The target was a bacterial DUF4258 domain-containing protein.

Target sequence: MRFHYSKHLHEELDRRKISRKLLEQVLQGPEQKVPEVDNVTCYQSQVEIEGKPCLLRVMVNETVDPPVVVTVYRTSKISKYWRVP

Starting nanobody binder, numbered sequentially along the chain: EVQLLESGGGLVQPGGSLRLSCAASGFLVAEYSMYWVRQAPGKGPEWVSTIKPREGSTYYADSVKGRFTISRDNSKNTLYLQMNSLRAEDTAVYYCAKPGPYGTPNGTTYRGQGTLVTVSS

Computed backbone of the complex, before any changes:
């Protein structure tokens, strides 16, 4: 699946030191997809960045084609966001 | 058919150790992220640990880091949780869990019946 990335997203990846390869891996195979407000879906996976476990959360607008990656961030608070049954 | 069967729970004193097992059938544990979750009396479910497919990177909730170890034995298709330095707050029913199909709105879909761990003096 192909995604559109905004110009400011590329700057955010650089600033937050999130590799484009890692973002693509999560987009093509997220461990969880969580519906958010305003037709945004969060693609999220547990990942390791610089040797540290965290959750990569990628906000995607799936209402357009190709879908648009709105923003991305990482968090150490896996328990806060990780969906459990 | 996916089935998960937890075992190894019991009554243990604070500071003690237990090893939980999760026998899996219907899929290969090495090919999926596998999870331990727990549910204490009167509380919602809490994620405990993850082991990733293949290379087996491990992740832990802050409340258990340094005390619990997730592992698997691919030849027995079994997931383990080694629990050391147990505390009263670790008292819960422990479940192993397998992710559902990609895109499932509820996240982790399959779990077993659970095994009870009681940590008490």
């Amino acid at each position: 699946m192909r995604f559109h990335y905004s110009k400011h997203l590329h700057e955010e990846l650089d600033r937050r030191k999130i590799s484009r390869k890692l973002l693509e891996q999560v987009l093509q195979g997220p461990e969880q997809k969580v519906p958010e407000v305003d037709n945004v879906t969060c693609y999220q996976s547990q990942v390791e960045i610089e040797g540290k476990p965290c959750l990569l959360r990628v906000m995607v607008n799936e209402t357009v084609d190709p879908p648009v990656v709105v923003t991305v961030y990482r968090t150490s608070k896996i328990s806060k966001y990780w969906r459990v049954p | 058919e996916v089935q998960l069967l937890e075992s190894g729970g019991g009554l243990v004193q604070p500071g003690g150790s237990l090893r939980l097992s999760c026998a899996a059938s219907g899929f290969l544990v090495a090919e999926y992220s596998m999870y331990w979750v727990r549910q204490a009396p009167g509380k919602g479910p809490e994620w405990v640990s993850t082991i990733k497919p293949r290379e087996g990177s491990t992740y832990y909730a802050d409340s258990v880091k340094g005390r619990f170890t997730i592992s698997r034995d691919n030849s027995k298709n079994t997931l383990y949780l080694q629990m050391n330095s147990l505390r009263a707050e670790d008292t819960a029913v422990y479940y192993c869990a397998k992710p559902g199909p990609y895109g499932t709105p509820n996240g982790t879909t399959y779990r077993g019946q659970g095994t009870l761990v009681t940590v008490s003096s």

All structures and binding outcomes described here were computed predictions, not measurements.

## Mutant 1

The starting binder, the first template, received Pro105Ala and Gly107Tyr in CDR3. Pro105 had grazed target Lys33, and Gly107 target Gln32 and Arg83. Computed binding went down, and neither replacement was kept. The binder docked differently, with Ala105 brushing target Gln46 and Tyr107 finding no lasting partner. Exchanging a rigid proline and a flexible glycine may have reshaped the loop.

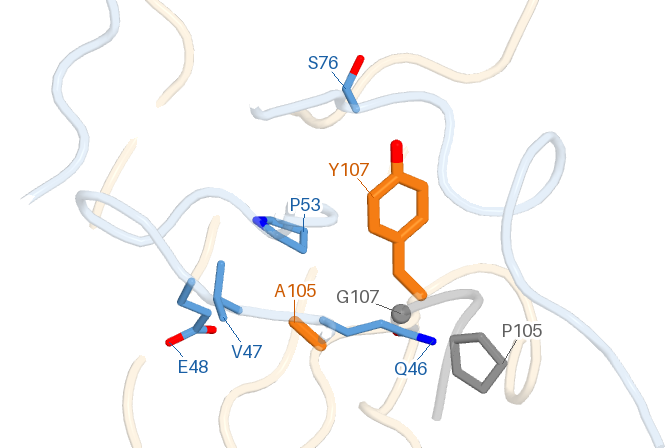
Gly107Tyr and Pro105Ala near target Gln46, Glu48 and Pro53, with the template overlaid on the new pose (old side chains gray, new orange, target blue). Throughout, dashed lines are the polar contacts of just the one model drawn; the description keeps to bonds found in a majority of the models.

## Mutant 2

Thr50Asn and Tyr59Asp in CDR2 accompanied Gly103Tyr and Pro105Gln in CDR3. Thr50 had hydrogen-bonded to target Gln46, Tyr59 had rested on target Gln46, Val47 and Pro53, and both CDR3 residues had skimmed target Lys33. Computed binding fell sharply, and the template stood. No reliable complex was predicted. Disturbing both contacts around Gln46 was a plausible cause, although no replacement was isolated.

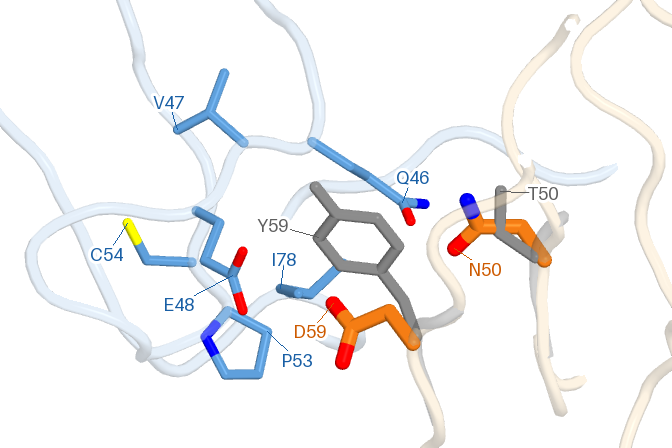
Tyr59Asp and Thr50Asn on the template's pose, near target Gln46, Val47 and Pro53.

## Mutant 3

Thr109Val altered a CDR3 residue with no consistent target contact. Computed binding went up, and this mutant became the template. Val109 lay against Pro85, the target's last residue. Valine resembles threonine in shape but carries a methyl in place of the hydroxyl, which probably suited the nonpolar proline ring.

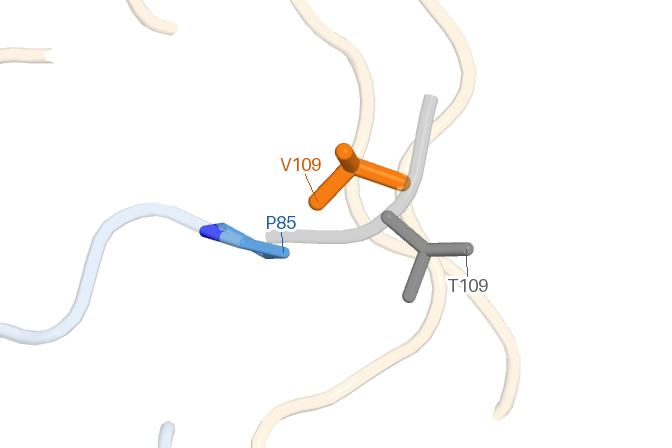
Thr109Val beside target Pro85.

## Mutant 4

Ser33Asn in CDR1 was paired with Thr104Ser in CDR3. The old residues had lightly touched target Glu31 and Lys33, respectively. The pair raised computed binding and was carried forward. Asn33 hydrogen-bonded to Glu31, while Ser104 had no regular partner. Binder Tyr35 and Trp47 gained contact with target Pro85, and Trp47 left target Ser79. The longer amide may have reached the carboxylate more readily, but serine had also made this bond in the starting model, and neither replacement was tested alone.

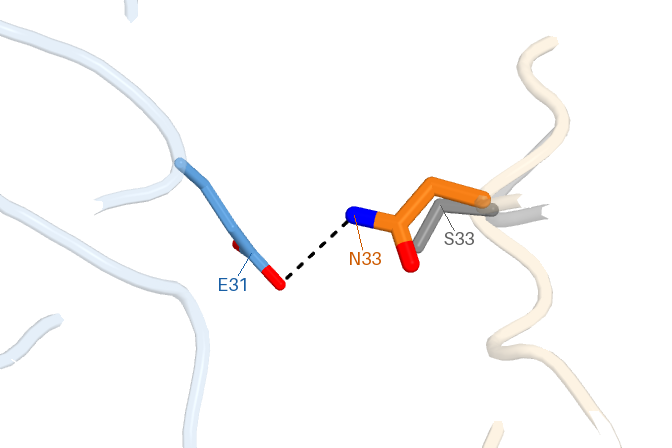
Ser33Asn beside target Glu31.

## Mutant 5

This mutant combined Tyr35Phe, Thr50Val, Ala97Tyr and Pro105Ser. In CDR1, Tyr35 had lain against target Trp82 and Pro85. Thr50 had bonded to target Gln46, while in CDR3 Ala97 had grazed Pro85 and Pro105 now leaned on target Lys33. Computed binding went down steeply, and the set was discarded. The binder could not be placed with confidence. Removing two hydroxyls, adding bulk at position 97 or loosening the loop could each have contributed.

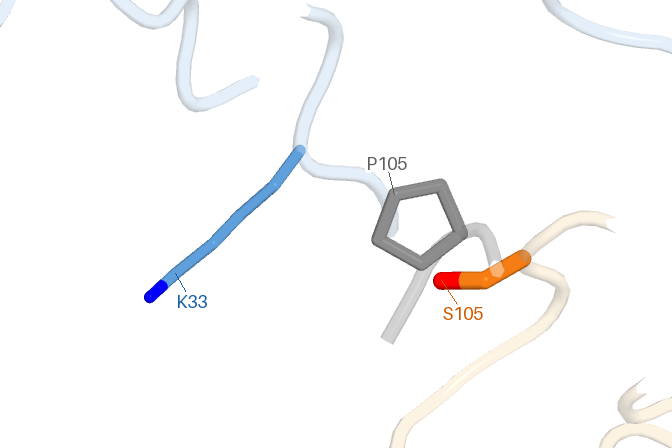
Pro105Ser on the template's pose, beside target Lys33.

## Mutant 6

Thr108Ser removed a methyl from a CDR3 residue that had no stable target contact in the template. Computed binding was essentially unchanged, so the template was retained. Ser108 just reached target Pro85. Binder Tyr35 and Trp47 lost that proline, and Trp47 settled against target Gln46 and Ser79. The methyl appeared to be dispensable.

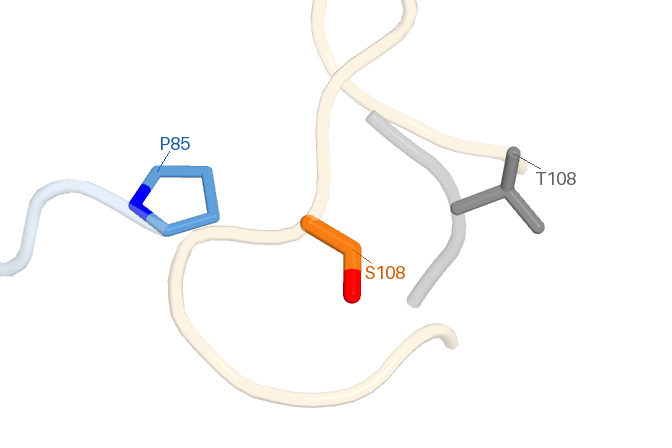
Thr108Ser near target Pro85, with the template overlaid on the new pose.

## Mutant 7

Pro105Gln, on its own, replaced the CDR3 ring that rested on target Lys33. Computed binding declined, and proline stayed. Gln105 only brushed the lysine, while binder Trp47 traded target Pro85 for Gln46 and Ser79. A flexible polar side chain probably reproduced neither proline's backbone restraint nor its fit against the lysine's hydrocarbon stem.

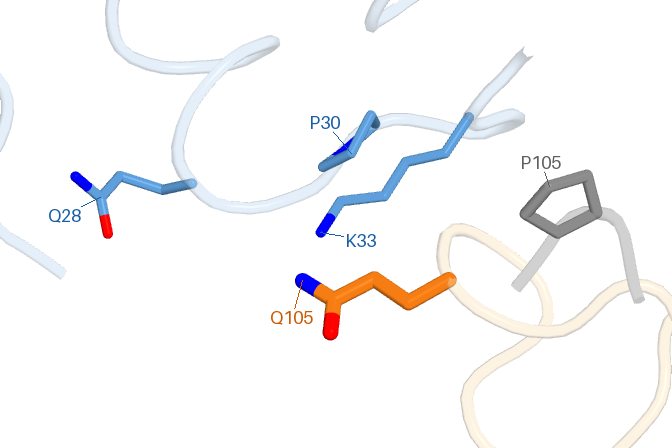
Pro105Gln near target Gln28, Pro30 and Lys33, with the template overlaid on the new pose.

## Mutant 8

Lys52Gly in CDR2 came with Gly103Asn in CDR3. Binder Lys52 had formed a salt bridge with target Glu31 and lain along target Gln46, hydrogen-bonding to its backbone. Gly103 had skimmed target Pro30. A large drop in computed binding ruled the pair out. No dependable pose emerged. Glycine offers neither lysine's charge nor its reach, a likely explanation, though Asn103 may have shared responsibility.

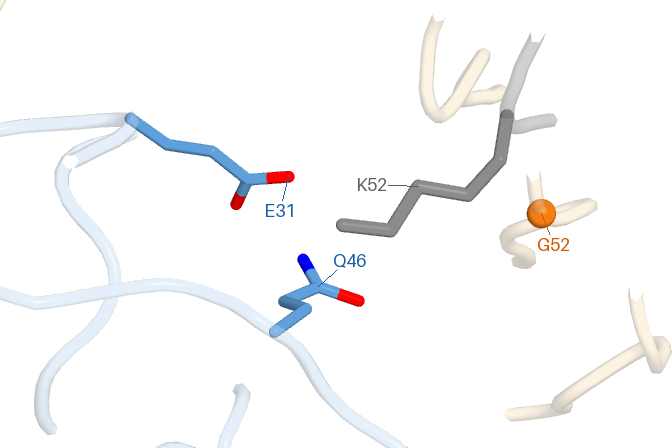
Lys52Gly near target Glu31 and Gln46.

## Mutant 9

Tyr59Ser changed only the CDR2 residue covering target Gln46, Val47 and Pro53. Computed binding went far down, and tyrosine was kept. The prediction gave no trustworthy arrangement of the two chains. Serine retains a hydroxyl but is much shorter, suggesting that this partly nonpolar patch needed a large side chain across it.

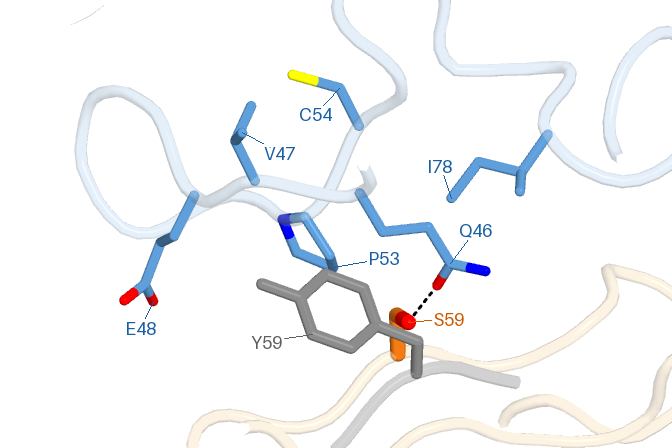
Tyr59Ser near target Gln46, Val47 and Pro53.

## Mutant 10

Pro105Arg put a long cationic side chain where the CDR3 proline had met target Lys33. This lowered computed binding and was not adopted. Arg105 held no persistent contact, and binder Trp47 again moved from target Pro85 to Gln46 and Ser79. Repulsion from the lysine was possible, but neutral glutamine had fared similarly, making loss of proline the simpler explanation.

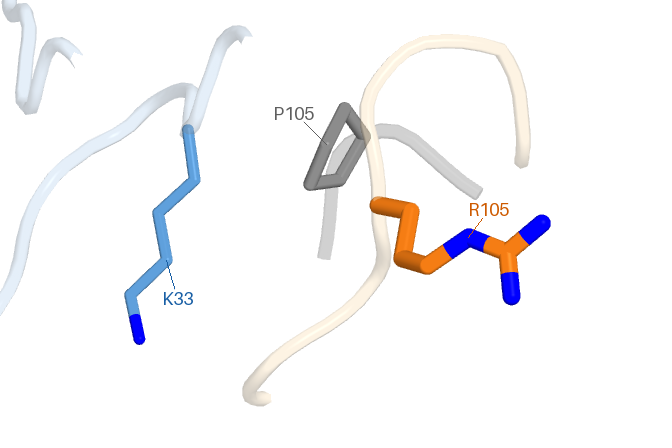
Pro105Arg beside target Lys33.

## Mutant 11

Thr50Val was combined with Gly103Ala. Thr50 had both packed against and hydrogen-bonded to target Gln46, whereas Gly103 had scarcely met target Pro30. Computed binding dropped heavily, leaving the template in place. The docking was too uncertain to assign contacts. Valine preserves threonine's shape but cannot make its side-chain hydrogen bond, so the hydroxyl probably mattered, although an effect of Ala103 on CDR3 could not be excluded.

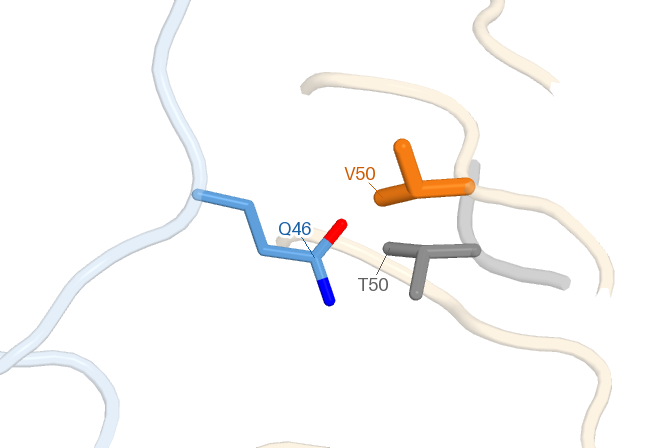
Thr50Val beside target Gln46.

## Mutant 12

Lys52Arg and Tyr59Leu altered the CDR2 contacts with target Glu31, Gln46, Val47 and Pro53. Alongside them, Ala97Leu and Pro105Asp changed CDR3 residues that had grazed target Pro85 and rested on target Lys33, respectively. Computed binding went down by a wide margin, and all were rejected. No credible pose was found. Preserving positive charge at position 52 and hydrophobicity at 59 was apparently insufficient in this combination.

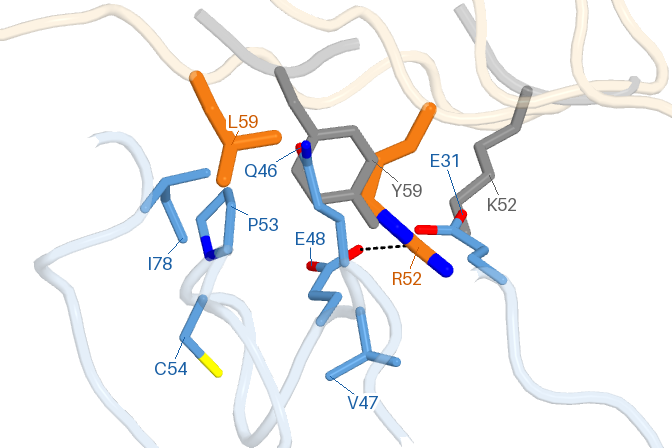
Tyr59Leu and Lys52Arg near target Glu31, Gln46, Val47 and Pro53.

## Mutant 13

Lys52Thr and Gly103Leu replaced the lysine that linked target Glu31 and Gln46 and the glycine bordering target Pro30. The result was a steep fall in computed binding, and the template remained. The binder's position was unresolved. Threonine is short and uncharged, so the lost salt bridge was a likely factor, again confounded by a replacement at position 103.

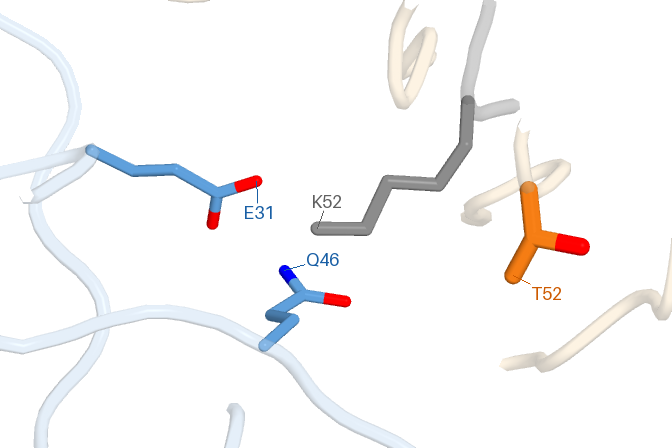
Lys52Thr near target Glu31 and Gln46.

## Mutant 14

Lys52Leu, Tyr59Arg, Gly103Pro and Val109Ile were introduced together. The CDR2 pair had engaged target Glu31, Gln46, Val47 and Pro53, Gly103 had grazed target Pro30, and Val109 had sat on target Pro85. Computed binding went down, and none was retained.

The binder adopted a shifted pose. Leu52 met target Glu48 and Pro53, while Arg59 bonded to the Pro53 backbone and lay against that residue and target Ile78. Ile109 contacted target Trp82 and Pro85, and Pro103 had no firm partner. Binder Asn33 now bonded to the Gln46 backbone and binder Tyr35 to Glu31. These contacts may have partly compensated for the missing salt bridge and aromatic ring.

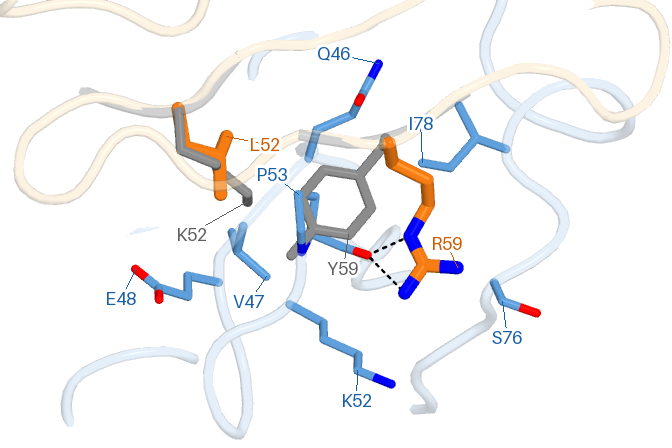
Tyr59Arg and Lys52Leu near target Glu48, Pro53 and Ile78, with the template overlaid on the new pose.

## Mutant 15

Ser57Asn in CDR2 joined Gly100Lys, Tyr102Arg and Thr108Ser in CDR3. Among the old residues, only Tyr102 had even a faint contact, with target Pro30. Computed binding rose, and all four entered the template. Asn57 brushed target Glu48 and Ser108 target Pro85, while Lys100 and Arg102 made no sustained contact. Binder Tyr35 and Trp47 lost their packing with Pro85.

These contacts did not explain the gain. Added positive charge or altered loop shape might have contributed, whereas Thr108Ser alone had made little difference.

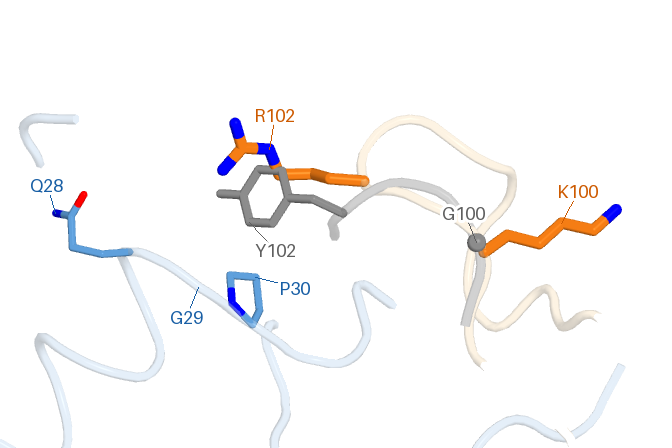
Tyr102Arg and Gly100Lys near target Gln28, Gly29 and Pro30.

## Mutant 16

Ser108Phe and Val109Asn changed neighboring CDR3 residues at target Pro85, which the serine had touched lightly and the valine more fully. With this pair computed binding went down, so the template was unchanged. Phe108 lay on target Val84 and Pro85, but Asn109 disengaged, and binder Asn106 lost its packing against target Lys33. The new aromatic contact apparently did not offset these losses, consistent with a preference for a nonpolar residue at position 109.

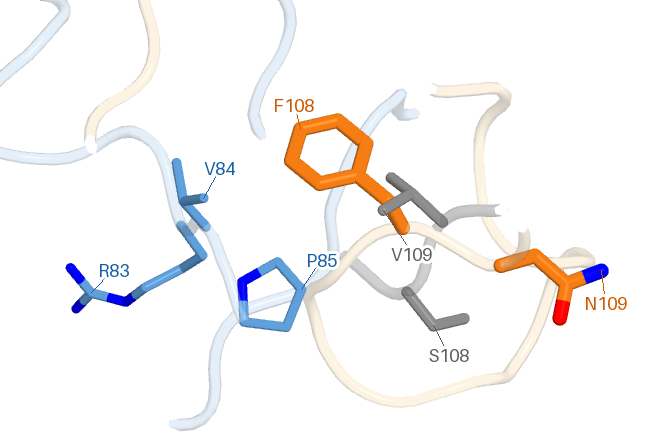
Ser108Phe and Val109Asn near target Arg83, Val84 and Pro85.

## Mutant 17

This mutant carried Tyr59Phe, Asn106Thr, Ser108Phe and Val109Trp. Tyr59 had covered target Gln46, Val47 and Pro53. In CDR3, Asn106 had leaned on target Lys33 and bonded to its backbone, while Ser108 and Val109 had adjoined target Pro85. Computed binding fell greatly, and the set was dropped. No well-defined complex was obtained. Two bulky neighbors may have crowded the target's end, but the loss of Asn106 or the tyrosine hydroxyl could also have mattered.

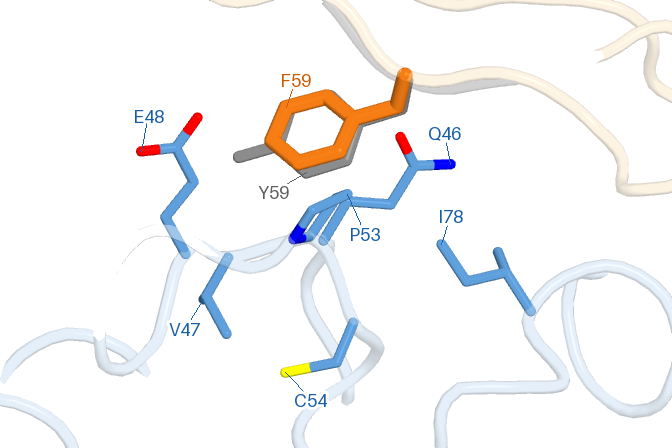
Tyr59Phe on the template's pose, near target Gln46, Val47 and Pro53.

## Final design and target preferences

Mutant 15 was the best design, with computed binding far above that of the starting binder. It carried Ser33Asn, Ser57Asn, Gly100Lys, Tyr102Arg, Thr104Ser, Thr108Ser and Thr109Val.

Final sequence: EVQLLESGGGLVQPGGSLRLSCAASGFLVAEYNMYWVRQAPGKGPEWVSTIKPREGNTYYADSVKGRFTISRDNSKNTLYLQMNSLRAEDTAVYYCAKPKPRGSPNGSVYRGQGTLVTVSS

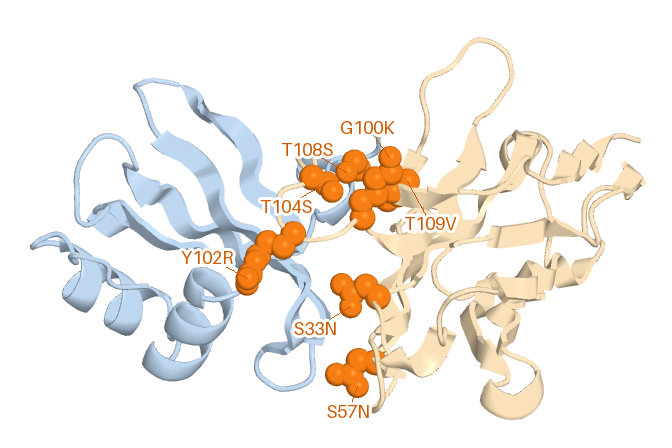
The whole final complex, with the target pale blue, the binder pale orange and side chains differing from the start as orange spheres.

The predictions favored preserving the binder's CDR2 core: a small hydrogen-bonding threonine at position 50 for target Gln46, lysine at 52 for target Glu31 and the Gln46 backbone, and a broad tyrosine at 59 over target Gln46, Val47 and Pro53. Only position 59 was tested in isolation. Binder Asn33 and Asn106 supplied further hydrogen bonds, to Glu31 and the backbone of target Lys33.

Toward the target's C-terminus, the models favored nonpolar packing. Valine at binder position 109, against target Pro85, was the only replacement shown to raise computed binding alone. Binder Tyr35 and framework Trp47 met target Trp82, Trp47 also reached target Ile78 and Gln46, and framework Val37 and Pro45 met target Val84, although these framework residues were never varied.

The predictions argued against shrinking binder Tyr59 or replacing Pro105. Less certainly, because these changes came only in combinations, they disfavored altering binder Thr50, Lys52 or Gly103, or placing a polar or very bulky side chain at position 109.